# Tuning a minibinder against tetracycline repressor

The target is tetracycline repressor protein class D from Eubacteriales: MAQFTKKAIVEAFLELLNEKPLDKITVKEIVDSCGINRNTFYYHFEDIRALLTFVIDGEVERVAAKNADVQSLEEGFIEAARFALSNKRAVYHIYNSVSREELERYLNSIAQEVVRRLAEGLSVTRDVPEPDRELIIDFYKCGLSGMVMAWVGEGMKADPEQMIRSLGALLKGSIASAMEKGRQRAGRKKQ

The starting binder has 83 residues in three helices: MFLEFLVIVMAVALAGDDLSPSAAAFLYRRASRMLRRVDRDRDRDRDRDRDRDDRRAMRRALLSAKIALRVQLRRLERRARSR

Predicted complex (target, then binder):
């Protein structure tokens, strides 16, 4: 009984979320859509944010049951990227709305932040001297932002899904390998 | 936004098995900020709806990315407890 009520609330919420932003969805709309009263909603969920958390956690368990490894995370991201990348019009709007210099600074900023967080998450990085750490981070920042800039500059002809899959196949784990070499290089200098 | 998402996806492909919980949590928070930006922009530009399908597609992609990152975080937490 309670299980069917939660399902009905979730289905109504997802339908509304397809139509409008989360900020614009009300408990009244949800309960009206599935034919329950407010008290029944609040029995199951403290607020709409709690409902969103429940939906995300349910999807997480469903995806985790299907996917047992890290390759499944990559495939999930590629699937999401395919969904977004199928629409080149949004990219043209961005490309035409800002200067090349502005876009380059934007992408470099994002790439540096992301690469730094990936590198600093590796325990080996702590043992790499700062100049070598910064060189490795800068190399991958330039690589990622440069690949995106080149792809856009060439008219977005290459398939970005294939680009992402090839990058993973050829260079997966390479940041960690570079940091390990930096650690080993520092050890040799001491001897 | 779309190009930012592409950079994030490429970085995840580079990390593979080396994606740490702190990196995954960072990317999750960034995807959340991007989703909030998409939702704000839709409110302002609702009547200019030739790009409405583009914004809807980006919103779905960001939500899917958040789900994938949360799945990874939960797997890493389980592995840490089991081993």
């Amino acid at each position: 009984m309670a299980q069917f009520t939660k399902k009905a609330i979730v289905e109504a919420f997802l339908e509304l979320l397809n139509e409008k932003p989360l900020d614009k969805i009300t408990v009244k709309e949800i309960v009206d859509s599935c034919g329950i009263n407010r008290n029944t909603f609040y029995y199951h969920f403290e607020d709409i944010r709690a409902l969103l958390t429940f939906v995300i956690d349910g999807e997480v368990e469903r995806v985790a049951a299907k996917n047992a490894d890290v390759q499944s995370l990559e495939e999930g991201f590629i699937e999401a990227a395919r969904f977004a990348l199928s629409n080149k019009r949004a990219v043209y709007h961005i490309y035409n709305s800002v200067s090349r210099e502005e876009l380059e600074r934007y992408l470099n900023s994002i790439a540096q932040e992301v690469v730094r967080r990936l590198a600093e998450g590796l325990s080996v990085t702590r043992d790499v001297p700062e100049p070598d750490r910064e060189l490795i981070i800068d190399f991958y920042k330039c690589g990622l932002s440069g690949m995106v800039m080149a792809w856009v500059g060439e008219g977005m002809k290459a398939d970005p899904e294939q680009m992402i899959r090839s990058l993973g196949a050829l260079l997966k784990g390479s940041i960690a390998s570079a940091m390990e070499k930096g650690r080993q290089r520092a050890g040799r200098k001491k001897q | 936004m779309f190009l930012e998402f592409l950079v994030i996806v490429m970085a995840v492909a580079l990390a593979g098995d080396d994606l740490s919980p702190s990196a995954a949590a960072f990317l999750y928070r960034r995807a959340s900020r991007m989703l909030r930006r998409v939702d704000r922009d839709r409110d302002r530009d609702r009547d200019r709806d030739r790009d409405r399908d583009d914004r809807r597609a980006m919103r779905r992609a960001l939500l899917s990315a958040k789900i994938a990152l949360r799945v990874q975080l939960r797997r890493l937490e389980r592995r840490a407890r089991s081993r």

The site is mostly helical. Binder helix 1 lies against hydrophobic target residues, including F77, L144 and I164. Helix 2 meets the target's E113, V114 and R117, while helix 3 runs past its F77 and the acidic stretch from D57 to E61.

All structures and binding outcomes here are computed predictions, not measurements. Each design mutates the best one so far, called the template.

## 1. E4K, D54A and V71R

What happens when three mutations add positive charge? Binder E4 and D54 hydrogen-bond to target Y106 and N87 respectively, and V71 touches target V60, V63 and A64.

The design ranks far worse and has no reliable modelled placement. Lost hydrogen bonds could contribute, but no single mutation can be blamed.

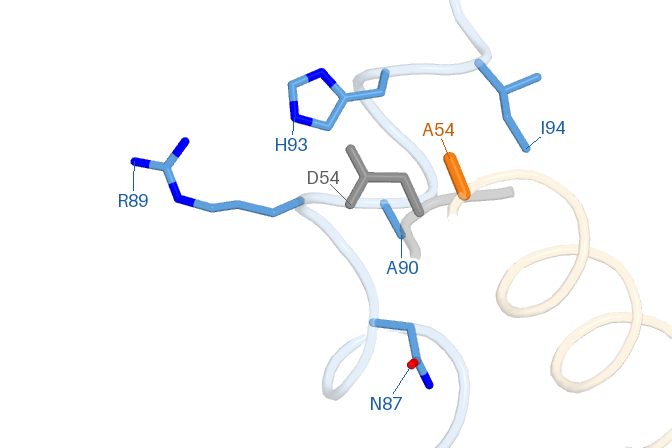
D54A near target N87 and A90, with the old side chain gray, the new one orange and target residues blue. Here and below, any dashes link polar atoms that lie close in one sampled model; the description keeps to bonds found in a majority of the models.

## 2. V7T, R70Y and R79L

How does the binder respond to redistributed polarity? Its V7 rests on target I110 and A111, R70 forms a salt bridge with target D57, and R79 has no stable partner.

Predicted binding is weaker, and the pose is uncertain. A hydroxyl in a nonpolar patch or the missing salt bridge may be responsible.

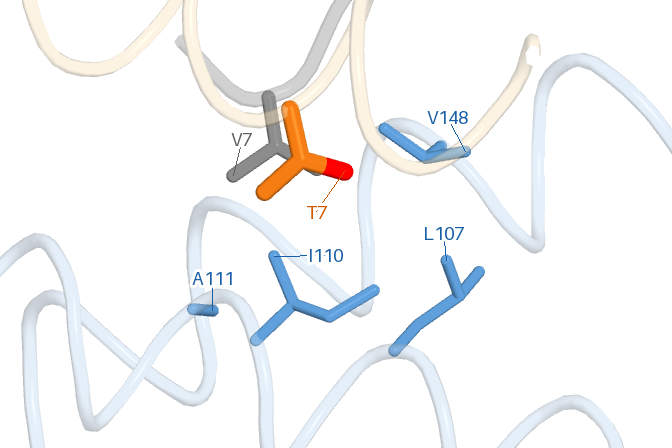
V7T beside target I110 and A111.

## 3. F26W

What does a larger ring do where binder F26 lies across target E113, V114 and R117?

This design ranks better and becomes the template. W26 keeps the same partners, and its broader indole probably covers them more fully. Elsewhere, binder A11 now reaches target V114, and R56 reaches target N18.

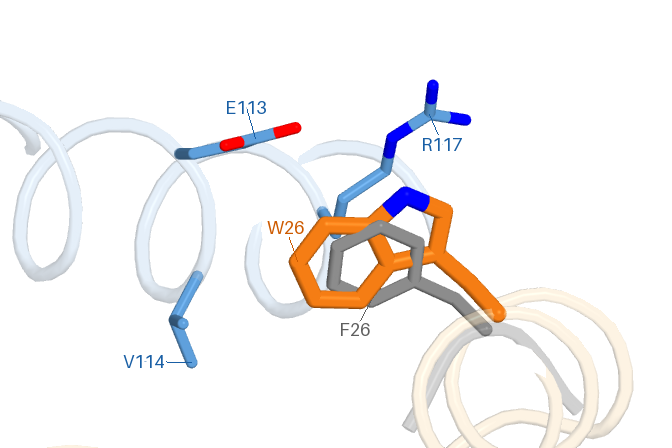
F26W against target E113, V114 and R117.

## 4. L14F

Does an aromatic ring suit binder position 14? Leucine sits among target Y140, L144, L167 and L171, with a backbone hydrogen bond to G173.

The mutation is predicted to diminish binding. All those contacts persist, so they do not explain the result; perhaps the rigid ring fits less comfortably.

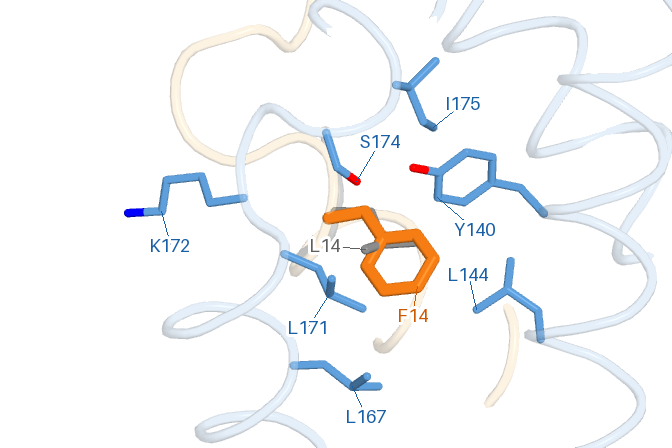
L14F among target Y140, L144, L167 and L171.

## 5. I8E, G16N and R42K

How much do lightly engaged positions matter? Binder I8 grazes target F77 and V114, loop residue G16 grazes target V70 and K172, and R42 touches target P21.

The combination ranks far worse, with no dependable pose. Charge beside a hydrophobic surface or the loss of glycine's flexibility could explain it.

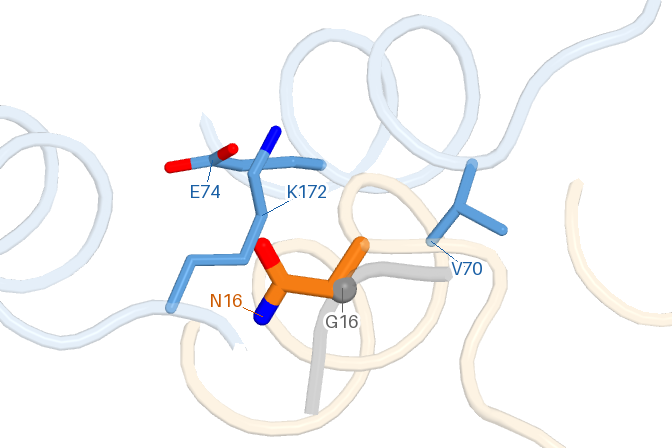
G16N near target V70, E74 and K172, with the variant overlaid on the earlier pose.

## 6. E4Q

What if binder E4, which hydrogen-bonds to target Y106 and touches I110, loses its charge?

The design is predicted to bind more weakly. Q4 retains both contacts, and binder R42 gains a hydrogen bond to the backbone of target E19. The contacts offer no explanation, though a carboxylate may accept tyrosine's hydrogen bond more strongly.

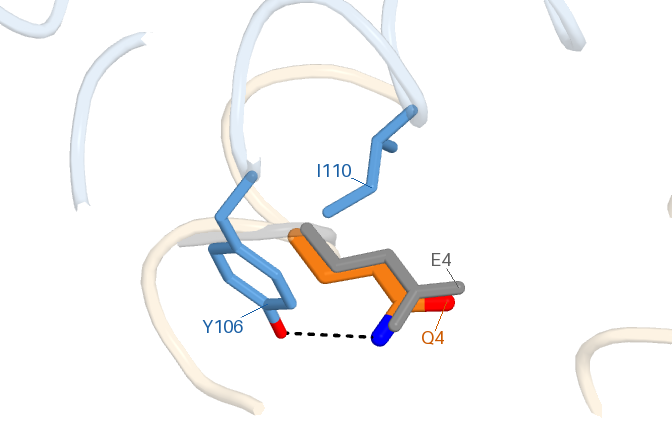
E4Q beside target Y106 and I110.

## 7. S20F

What follows from placing a ring in the binder's loop, where S20 lies against target G121?

Predicted binding is greatly diminished, and no trustworthy pose emerges. Such a close approach to the target's backbone probably leaves little room for phenylalanine.

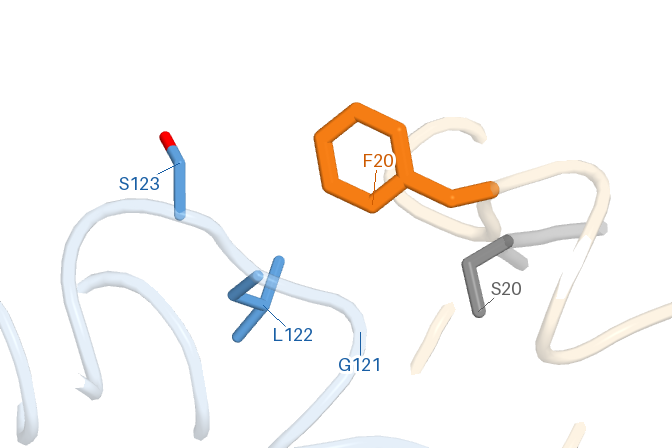
S20F near target G121, L122 and S123.

## 8. W26L

Can leucine stand in for binder W26 on target E113, V114 and R117?

The design ranks far worse and cannot be placed reliably. Hydrophobicity alone seems insufficient: this patch appears to favor a broad, flat ring.

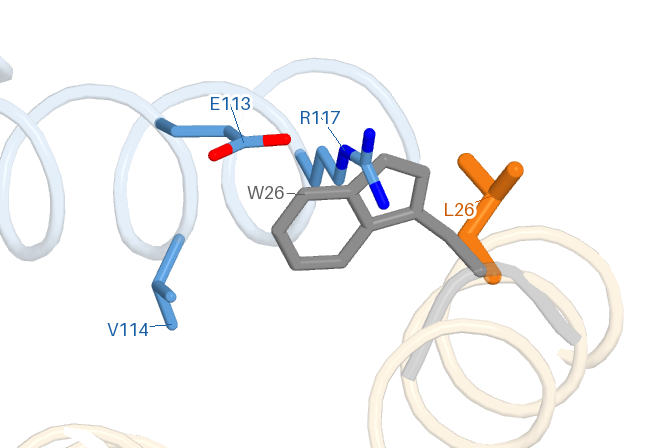
W26L against target E113, V114 and R117.

## 9. D17Y, R56V and A65G

What comes of enlarging a loop residue while trimming helix 3? Binder D17, R56 and A65 touch target V70, N18 and F77 respectively.

The ranking is about the same, so the template stays. Y17 reaches target L73, E74 and F77, while V56 has no stable partner and G65 only brushes target A80. Gains and losses may cancel.

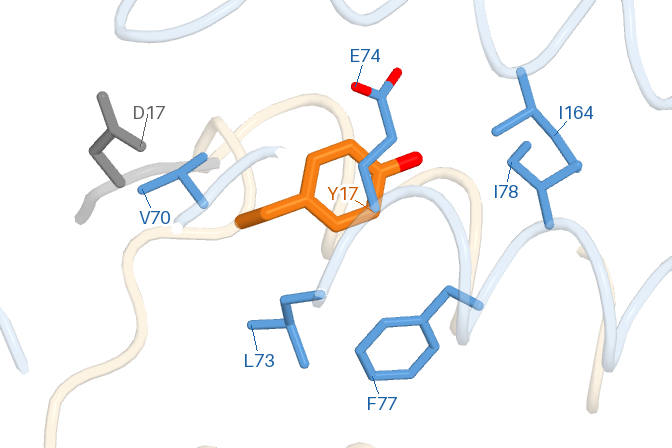
D17Y near target L73, E74 and F77, with the old binder overlaid on the new pose.

## 10. R60T

Does a shorter, neutral side chain matter where binder R60 skims target N18 and F83?

Predicted binding is essentially unchanged, and the mutation is not kept. T60 settles against F83, a gain possibly offset by binder R56 leaving N18.

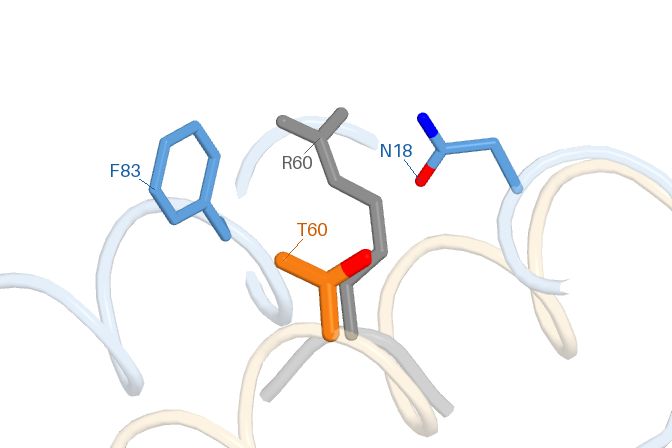
R60T near target N18 and F83.

## 11. D17N

What about neutralizing binder D17, which touches target V70?

This design ranks about level with the template, which remains in place. N17 has no lasting contact, suggesting that the V70 contact contributes little.

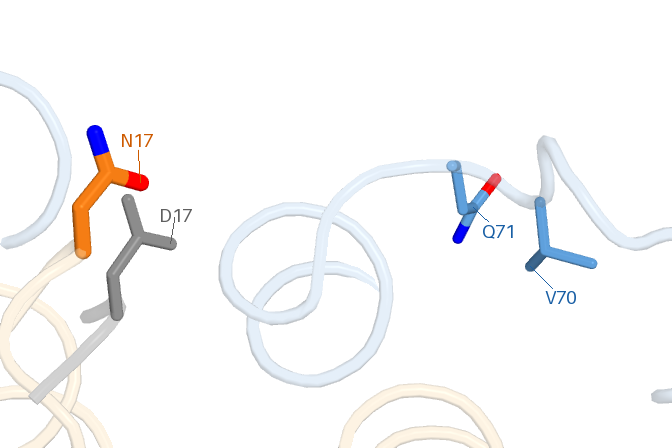
D17N near target V70 and Q71.

## 12. R42T, R60Q and I67A

How do three smaller side chains fare together? Binder R42 touches target P21, R60 skims target N18 and F83, and I67 leans on target E59.

The trio is predicted to boost binding and joins W26 in the template. T42 has no stable partner, Q60 rests on target F83, and A67 meets target V63 and A64. Binder L35, A61 and S64 also gain contacts with target I56, A84 and F83 respectively, while a few others lapse. Helix 3 may sit more snugly, though the credit cannot be divided.

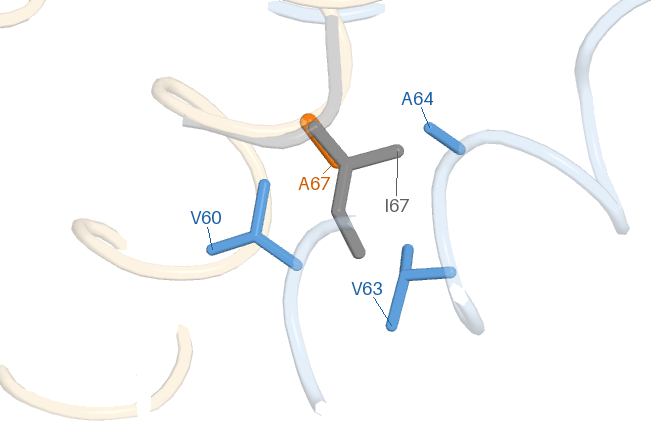
I67A near target V60, V63 and A64, with the old binder overlaid on the new pose.

## 13. W26F, T42R and Q60R

What if three positions revert, leaving only I67A? Binder W26 covers target E113, V114 and R117, T42 is unengaged, and Q60 touches target F83.

The result ranks far worse. These positions keep their partners, but binder F5, S64 and K66 lose contacts, and binder R29 approaches the like-charged target R117. Losing the indole plausibly contributes, given design 3, although the arginines may matter too.

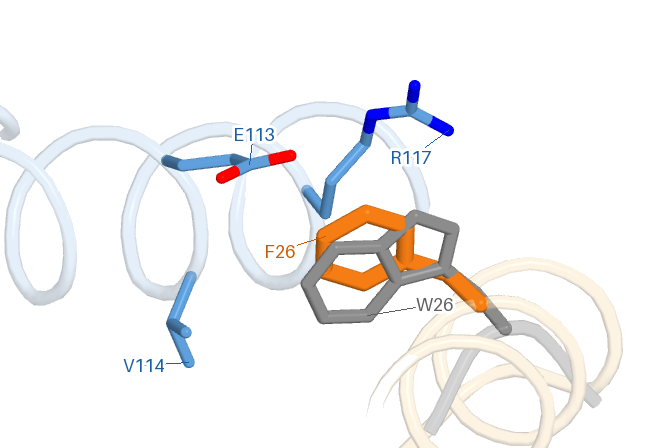
W26F against target E113, V114 and R117.

## 14. V9M

How does a longer side chain do where binder V9, on helix 1, meets target F77 and I164?

Binding is predicted to be much weaker. M9 keeps both partners and adds target A80, so lost contacts are not the explanation. Methionine may crowd a space that valine already fills.

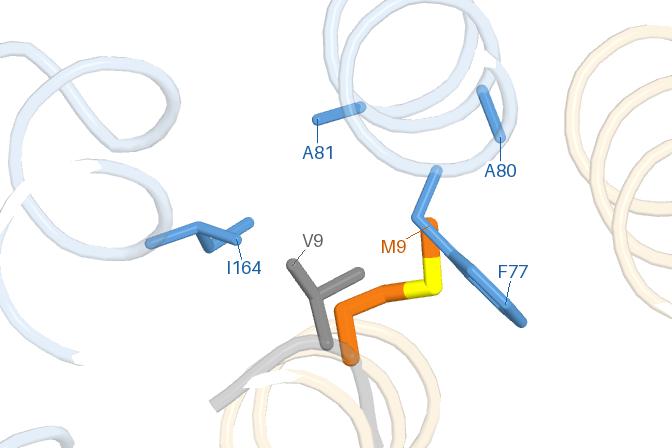
V9M among target F77, A80, A81 and I164.

## 15. A11I

What does extra hydrophobic bulk do at binder A11, which touches target V114?

The design ranks far worse, and its pose is unresolved. Branched isoleucine may prevent helix 1 from seating closely.

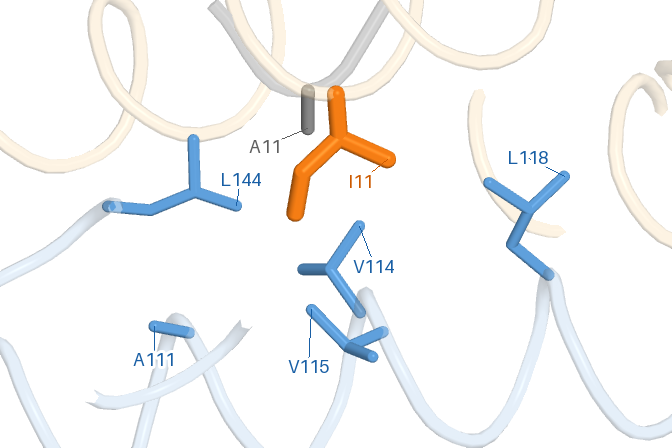
A11I near target V114, L118 and L144.

## 16. V71R

How does V71R behave alone? In the template, this helix 3 valine touches target A64 and A68.

The design is predicted to bind more tightly and becomes the template. R71 lies along target N67 and A68 and hydrogen-bonds to the backbone of A64 and N67, which likely explains the gain. Design 1 also contained this mutation, so its companions or the different template probably caused that drop.

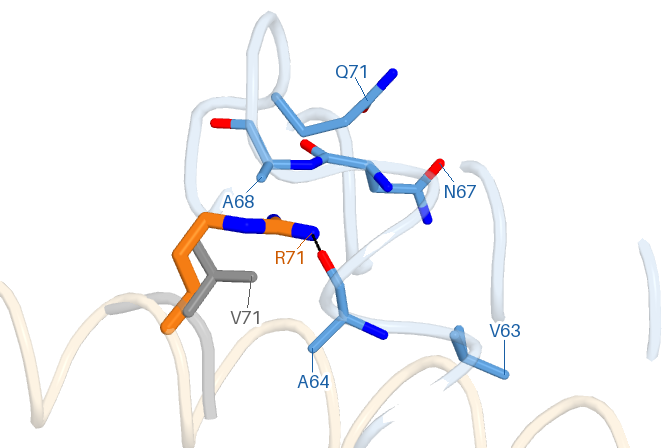
V71R beside target A64, N67 and A68.

## 17. V9G

What happens without the side chain of binder V9, now touching target F77, A81 and I164?

The mutation is predicted to diminish binding sharply. G9 only grazes F77 and I164, and helix 3 loses contacts, including the salt bridge from binder R59 to target E59. Glycine probably leaves a cavity and loosens the helix. Together with V9M, this suggests a valine-sized space.

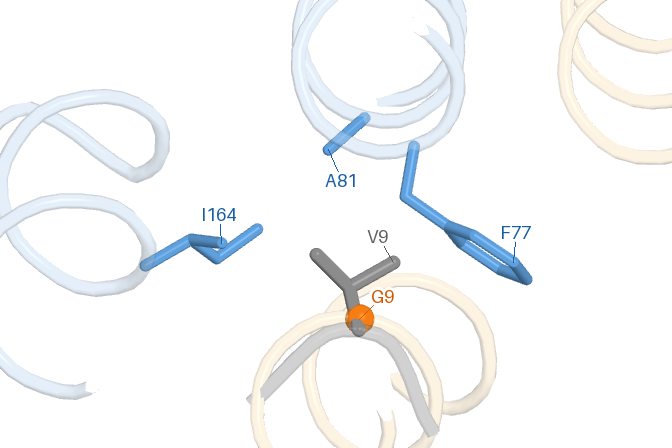
V9G near target F77, A81 and I164.

## 18. F5M, L14I and Q72E

What do three fairly conservative swaps yield? Binder F5 covers target A80, A81 and A84, L14 sits among target Y140, L144, L167 and L171, and Q72 touches target L73.

This design ranks far worse. M5 touches target F77 and A81, I14 trades target L144 and L167 for I175, and E72 keeps its partner. Binder D54 also loses its hydrogen bond to target N87. Altered helix 1 packing is a plausible cause, but no mutation is isolated.

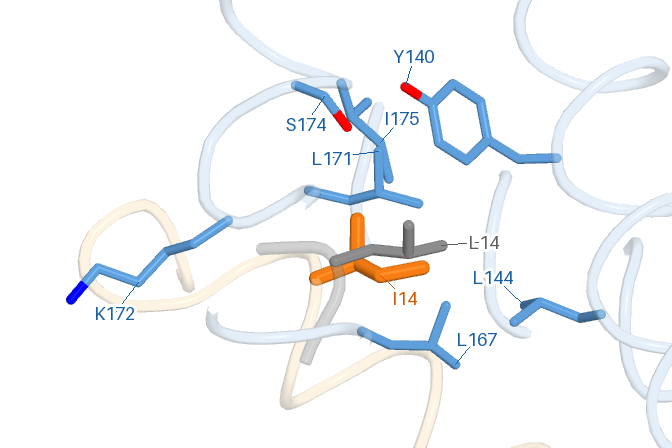
L14I among target Y140, L144, L171 and I175.

## What the predictions favor

The best is design 16, which carries F26W, R42T, R60Q, I67A and V71R and ranks far better than the start: MFLEFLVIVMAVALAGDDLSPSAAAWLYRRASRMLRRVDRDTDRDRDRDRDRDDRRAMRQALLSAKAALRRQLRRLERRARSR

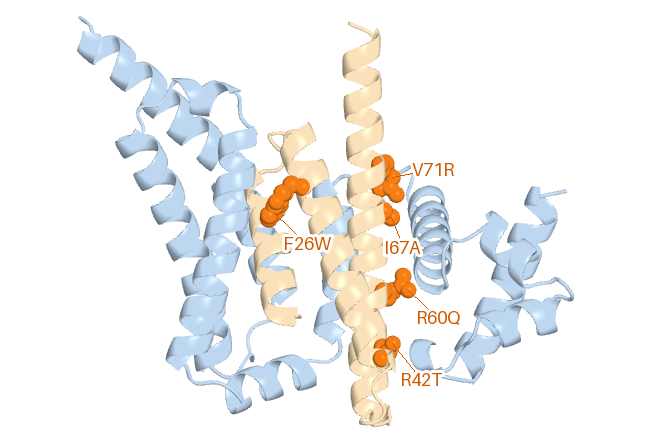
The final complex, with the target pale blue, the binder pale orange and mutated side chains as orange spheres.

The predictions favor a closely fitted hydrophobic helix 1. Binder F2, L3, F5, L6, V7 and M10 supply much of its packing, though none is tested alone. Single mutations support valine at 9, alanine at 11, leucine at 14, and glutamate at 4 facing target Y106.

Beyond that helix, they favor a small residue at binder position 20, a broad aromatic at 26, and arginine at 71 to reach the target's backbone. T42, Q60 and A67 help as a group, while position 17 appears tolerant. In the final model, binder R30, R59, R70 and R74 pair with the target's acidic residues.

The changes to avoid are added bulk at binder positions 9, 11, 14 and 20, smaller side chains at 9 and 26, and loss of the negative charge at 4. Against this target, matching the available space appears to matter more than adding contacts.